Q: A tryptophan sits on a strand of the target, amid a hydrophobic patch edged with charged residues. What is this protein, and what is set against it?

A: It is the ribosomal silencing factor RsfS from Actinomycetota, paired with a helical minibinder of 90 residues. All structures and binding outcomes here are computed, with no experiment behind them.

Q: The target sequence is: MSAAPESLKMAEVAALAAADKLGHDITVIDVSEQLVITDLFVIASADNERQVNAIVDEVEDKLREAGHKPARREGTREGRWVLLDYVDIVVHIQHAEERTLYALDRMWKDCPVIEIEGL

The starting binder is: STPKEEYAGEFERIASEFEKAVDRTKELGKAAEPYKPFIKWLIESFDEKMEEVEKVDPNDKAAVKLLALMLQSLLKALQMVIKEIEKEMQ

Predicted starting complex, target first:
């Protein structure tokens, strides 16, 4: 299975929104063959909790402008990892320190990485 | 028998294995804490799909098969998280 065109468009919106708020290490992973419930993970890193929140707000704003609302939102108690579930895509915004401790890239290392223009 | 009935054993096996995996995340305690948003998302997604199994048209083989695939993929993802946490503890 491959990611739907609308999922790719959503991921582009989310990735560029993260970049607008100076998110870094922005990665879009096609998990559609491994995790059937969703097409794409969008992962971005931030250097502090305030920046994590700014990126989350911008991603939500831009996806809302594109007609999308999250189905669910999850986070750590400290707000250092936020997960936004848009069904077809899931957006992970993480403090850079948490990302190096978390194995998401390793778990999905065999999945295709999607290149986003403008990053 | 219906496609749903043909898959009943598979749904039961996946649910049993998922419960074991969830119990394992509780046993891991603080080691699992950094993964909590992803673990919680997996659990809620699994519960949602199990509710869909209860409601699915028992004769719609494509829908039944898709639900089984979704549930199996969620189980595999949770098992992968557990393996990564266990590696970090070594």

Is predicted binding lower or higher after A31E, in the binder's second helix?

A: Higher. Ala31 has no steady contact, while Glu31 just grazes the target's Arg99, and the binder's Pro34 now settles against target Thr100. An acid near an arginine may help, though so light a touch leaves the cause uncertain. This variant becomes the running best.

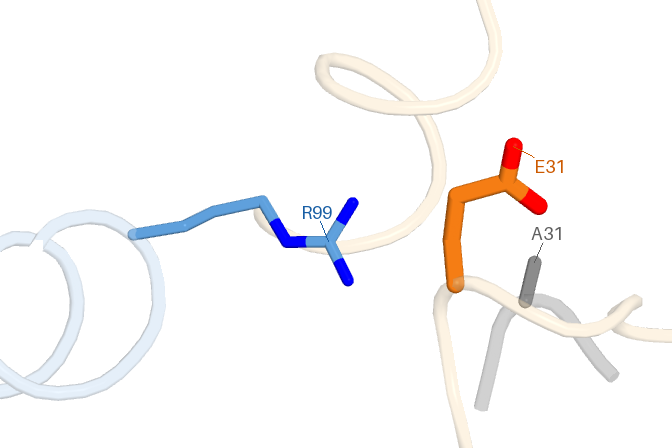
A31E beside target Arg99, with the old side chain gray, the new one orange and target residues blue. Throughout, dashed lines are the polar contacts of just the one model drawn; the description keeps to bonds found in a majority of the models.

Q: Will M70W, in the third helix, let the binder engage the target more strongly?

A: No, it is predicted to engage far less strongly. Met70 lies against the target's loop residues Val36 and Ile37. Tryptophan keeps only Ile37, and the binder's Pro37 loses target Glu74. The rigid ring probably fits this loop poorly, and the substitution is dropped.

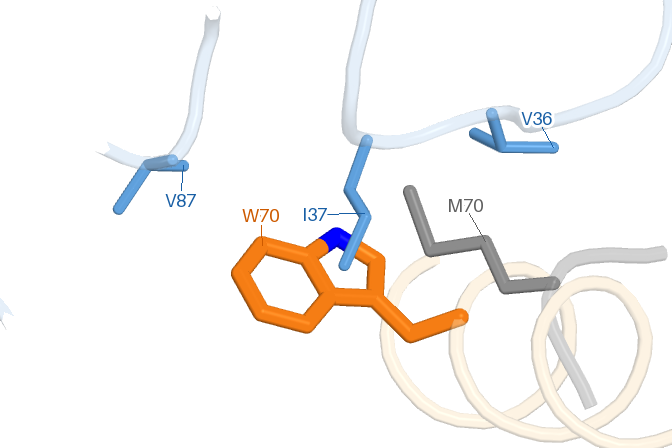
M70W with target Val36, Ile37 and Val87.

Q: Does K49W, in the second helix, make the association less stable?

A: Yes, far less stable in the prediction. Lys49 brushes target Ile37, whereas tryptophan finds no steady partner. So small a contact change does not explain so large a loss. Lys49 stays.

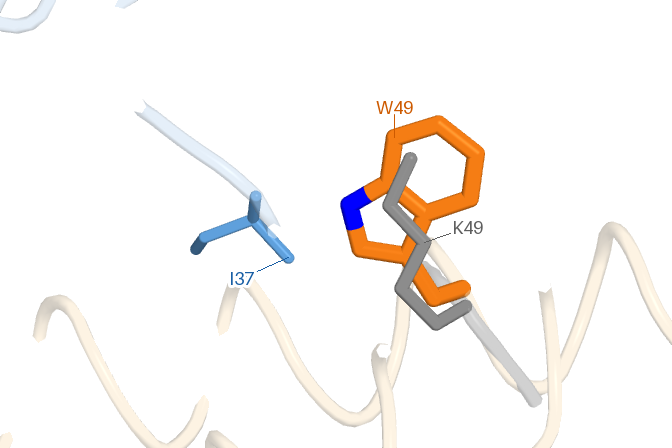
K49W with target Ile37.

Q: Is modelled binding lower or higher after F38M, in the same helix?

A: Lower. Phe38 nestles among the target's Phe41, Trp81 and His92, all on strands, and methionine reaches only Phe41. A flexible chain seems a poor replacement for a flat ring among other rings, so the running best is unchanged.

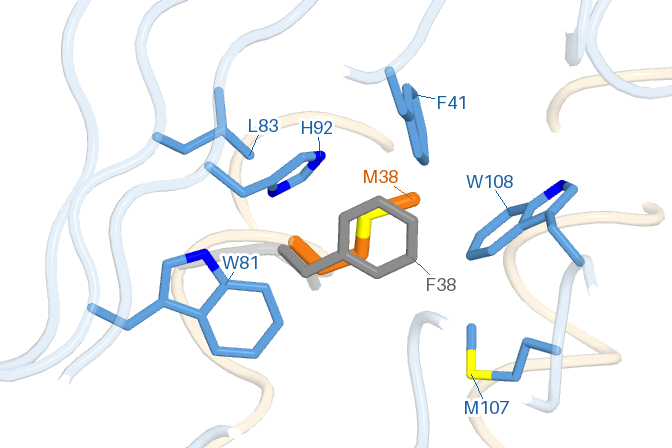
F38M with target residues including Phe41, Trp81 and His92.

Q: Will F38W let the binder engage more strongly?

A: No, far less strongly, by prediction. Tryptophan keeps target Phe41 and His92 but trades Trp81 for Leu104. The binder shifts, its Pro37 leaving target Glu74 and Gly75, and its Glu44 no longer resting against target Arg72. The larger ring apparently fits only by displacing the binder, and it is not kept.

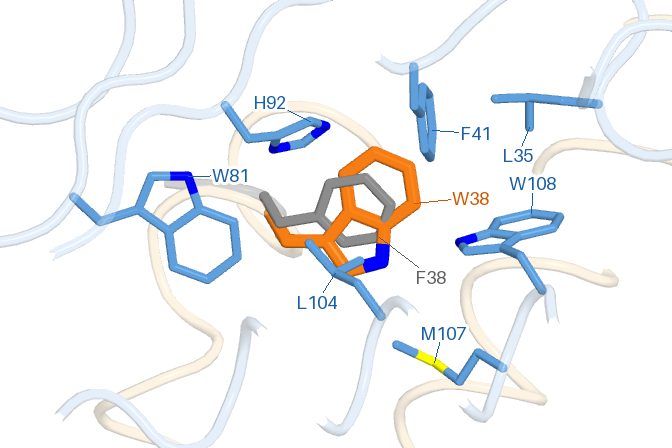
F38W with target residues including Phe41, Trp81, His92 and Leu104.

Q: Does L69I, in the third helix, make the association less stable?

A: Yes, the modelled complex is much less stable. Leu69 only skims target Val36. Isoleucine meets target Ile37, but in a shifted pose where the binder's Ser73 loses its hydrogen bond to the Val36 backbone. Binder Pro37 and Glu44 also lose their packing against target Glu74 and Arg72, respectively. Branching close to the helix backbone may be the trouble. Leu69 stays.

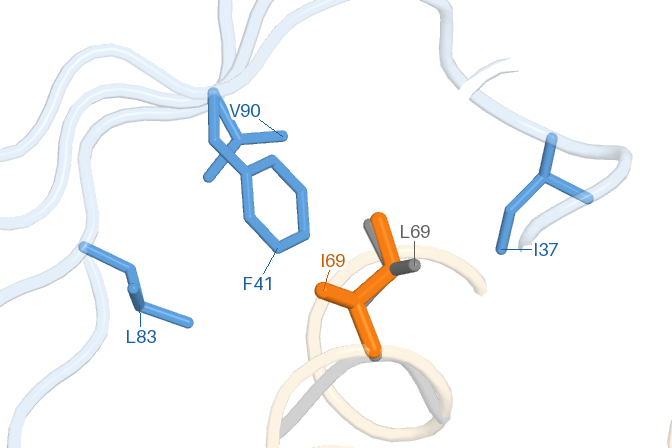
L69I, with the old binder laid onto the new pose, near target Ile37, Phe41, Leu83 and Val90.

Q: Is computed binding lower or higher after L74F, further along that helix?

A: Far lower. Leu74 sits against target Ile37, while phenylalanine only brushes it and target Leu35. The binder's Trp41 also loses Ile37, and its Ser73 loses both packing and hydrogen bond with target Val36. The ring likely pushes the loop away from these neighbours, and the variant is set aside.

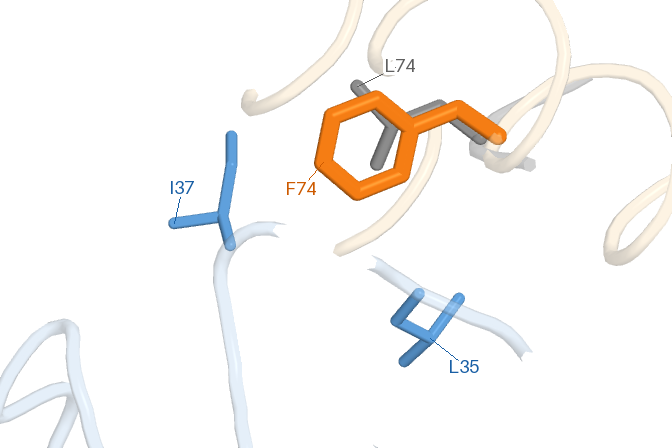
L74F with target Leu35 and Ile37.

Q: Will F38L, back in the second helix, let the binder engage more strongly?

A: No, predicted engagement is far weaker. Leucine holds no steady contact where Phe38 meets target Phe41, Trp81 and His92. The pose moves, and binder Pro34 leaves target Thr100. Being hydrophobic does not appear to be enough here, so Phe38 remains.

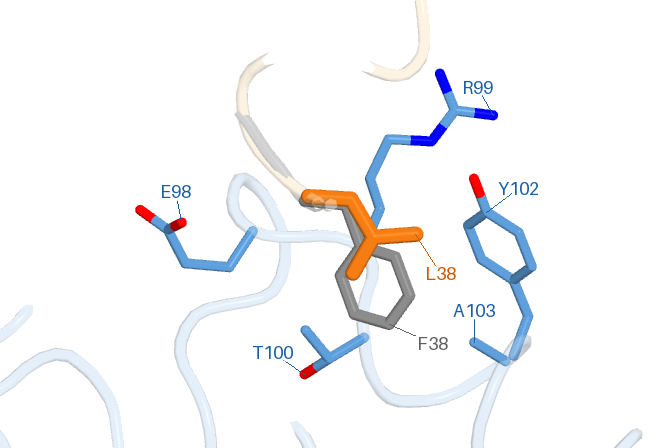
F38L, with the old binder laid onto the new pose, near target Glu98, Arg99, Thr100, Tyr102 and Ala103.

Q: Does P37V, next door, make the association less stable?

A: No, it is predicted to become far more stable. Pro37 touches the target's Glu74, Gly75, Thr76 and Trp81. Valine keeps Glu74 and Trp81 and exchanges the other two for Leu83, while binder Pro34 loses target Thr100. Valine plausibly suits the hydrophobic strand surface better, and it restores a backbone NH to the helix. This is the new running best, carrying both A31E and P37V.

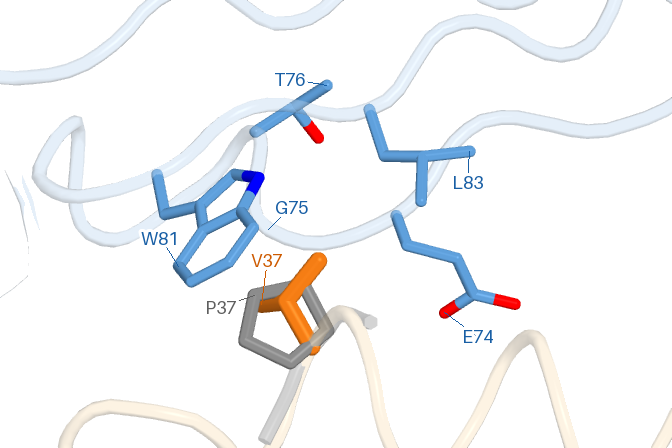
P37V with target Glu74, Gly75, Thr76, Trp81 and Leu83.

Q: Is predicted binding lower or higher after W41I, one helical turn on?

A: Far lower. The binder's Trp41 spans the target's Leu35, Ile37, Phe41, Leu83, Asp85 and Val90, and hydrogen bonds to Asp85. With isoleucine, the binder cannot be placed reliably. The smaller side chain presumably leaves a gap, and it has no hydrogen bond donor. Trp41 stays.

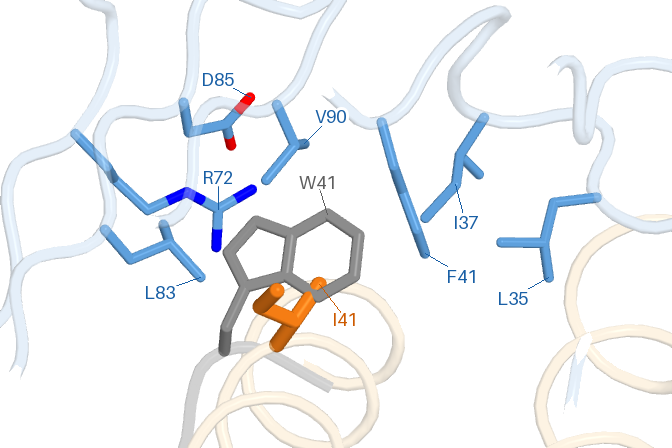
W41I with target residues including Ile37, Phe41, Leu83 and Asp85.

Q: Will L69N, in the third helix, let the binder engage more strongly?

A: No, about as strongly in the model. Asparagine skims target Val36 just as leucine does. This marginal position seems to tolerate a polar group, but the running best stays as it is.

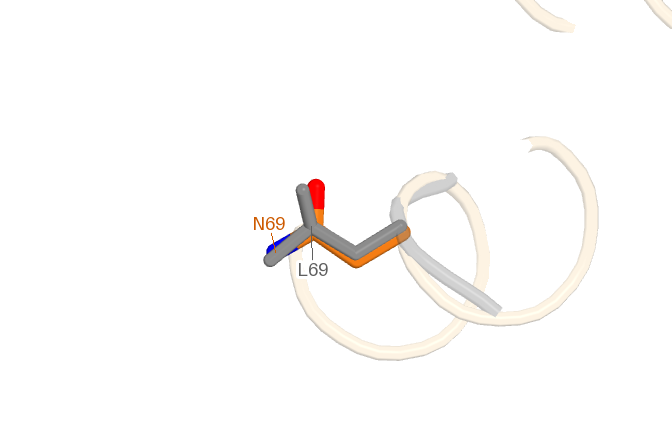
L69N, with no target residue close enough to be drawn.

Q: Does W41L, in the second helix, make the association less stable?

A: Yes, predicted stability falls sharply. As with isoleucine, no dependable pose emerges, so the branching pattern is probably not the issue. Neither side chain can both cover the hydrophobic patch and bond to target Asp85, though these variants do not separate the two roles. Trp41 is retained.

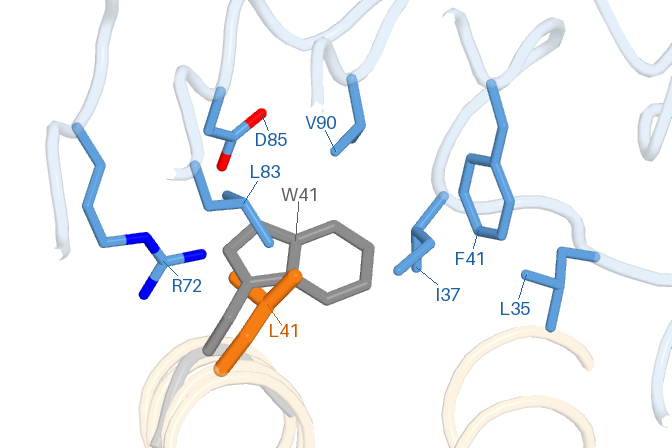
W41L with target residues including Leu35, Phe41, Asp85 and Val90.

Q: Is computed binding lower or higher after L69A?

A: Neither; it is essentially the same. Alanine also makes only glancing contact with target Val36. Leucine's bulk thus seems to add little, which suggests that isoleucine's cost comes from an awkward shape. The running best keeps leucine.

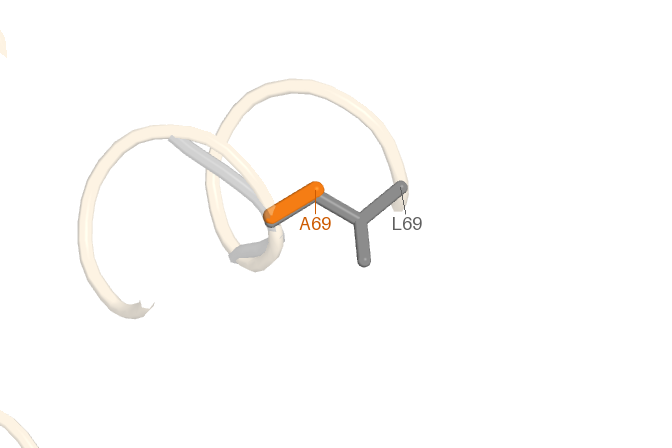
L69A, with no target residue near enough to show.

Q: Will F38W let the binder engage more strongly now that it carries Val37?

A: No, the prediction is again far weaker. Here Phe38 contacts target Phe41, Trp81, His92, Leu104 and Trp108, and tryptophan gives up Trp81 and Trp108 for Met107. Binder Tyr35 loses target Trp81 and Thr100, and binder Val37 trades target Glu74 for His92. A new salt bridge from binder Glu88 to target Arg106 does not compensate. The ring looks too large in either setting and is dropped.

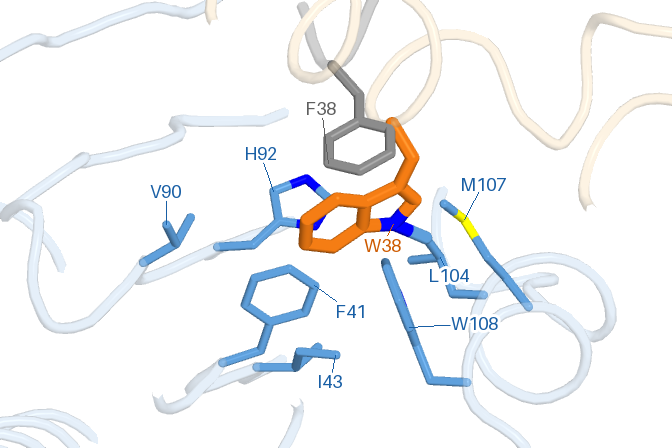
F38W with target residues including Phe41, His92, Leu104, Met107 and Trp108.

Q: Does S73M, in the third helix, make the association less stable?

A: Yes, far less stable as modelled. Ser73 tucks against target Leu35 and Val36 and hydrogen bonds to the Val36 backbone. With methionine, the binder's position becomes uncertain. The longer chain lacks the hydroxyl and probably crowds the loop, so serine stays.

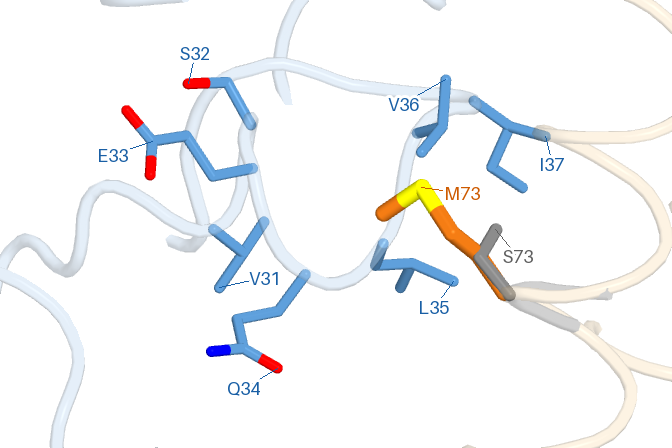
S73M, with the variant laid onto the earlier design's pose, beside target Val31 through Ile37.

Q: Is predicted binding lower or higher after E31D, in the second helix?

A: Neither; it is about the same. In the running best, Glu31 now forms a salt bridge with target Arg99, while the shorter aspartate makes no steady contact. The bridge therefore seems dispensable, and any benefit over alanine may come from having negative charge nearby. Glu31 is kept.

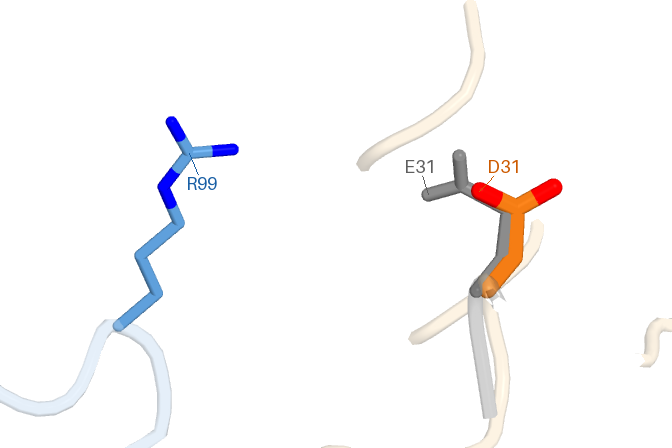
E31D with target Arg99.

Q: Will M70Q, in the third helix, let the binder engage more strongly?

A: No, it is expected to engage about as strongly. Glutamine lies against target Val36 and Ile37 as methionine does. Given the tryptophan result, a slender, flexible shape seems to matter more than hydrophobicity. Met70 remains.

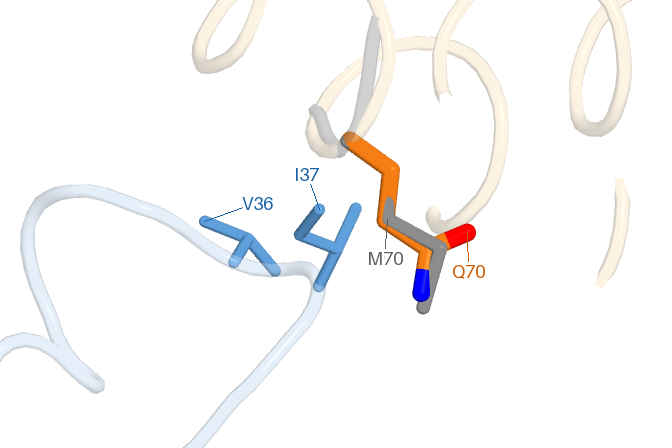
M70Q with target Val36 and Ile37.

Q: Does K36R, in the second helix, make the association less stable?

A: No, predicted stability is about the same. Lysine and arginine each form a salt bridge with the target's loop residue Glu78, so either positive group appears to serve. The running best keeps Lys36.

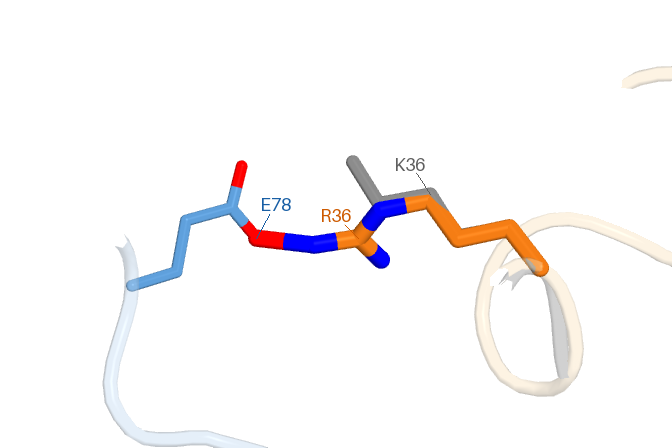
K36R with target Glu78.

Q: Which design is best overall?

A: The one carrying A31E and P37V. It is predicted to bind far better than the start, with a confidently modelled interface.

Its sequence is: STPKEEYAGEFERIASEFEKAVDRTKELGKEAEPYKVFIKWLIESFDEKMEEVEKVDPNDKAAVKLLALMLQSLLKALQMVIKEIEKEMQ

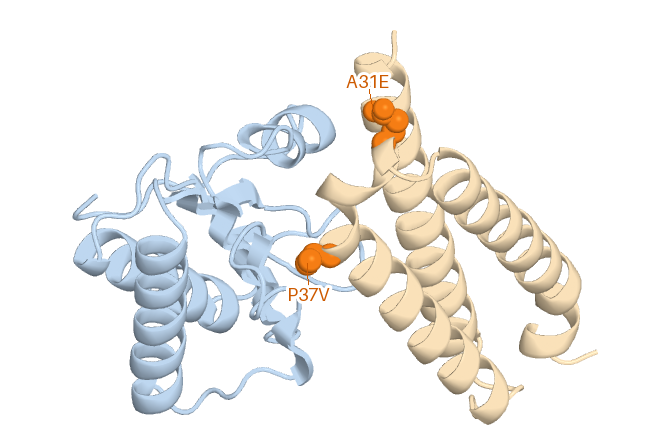
The whole final complex, with the target pale blue, the binder pale orange and side chains that differ from the start as orange spheres.

Q: What does this target want from a binder?

A: The predictions favor closely fitted hydrophobic side chains against its strands. On the binder, that means Val37 against target Trp81 and Leu83, Phe38 among target Phe41, Trp81 and His92, and Trp41 covering the neighbouring patch while bonding to target Asp85.

Along the target's Leu35 to Ile37 loop, they favor a small hydrogen bonding residue like the binder's Ser73, leucine at binder position 74, and a slender chain at 70. At the rim, they accept either acid at binder position 31, near target Arg99, and lysine or arginine at 36, facing target Glu78. Binder position 69 tolerates leucine, asparagine or alanine.

They argue against methionine, leucine or tryptophan at binder position 38, aliphatic replacements for Trp41, isoleucine at 69, and added bulk at 49, 70, 73 or 74, where the target's loop seems to leave little room.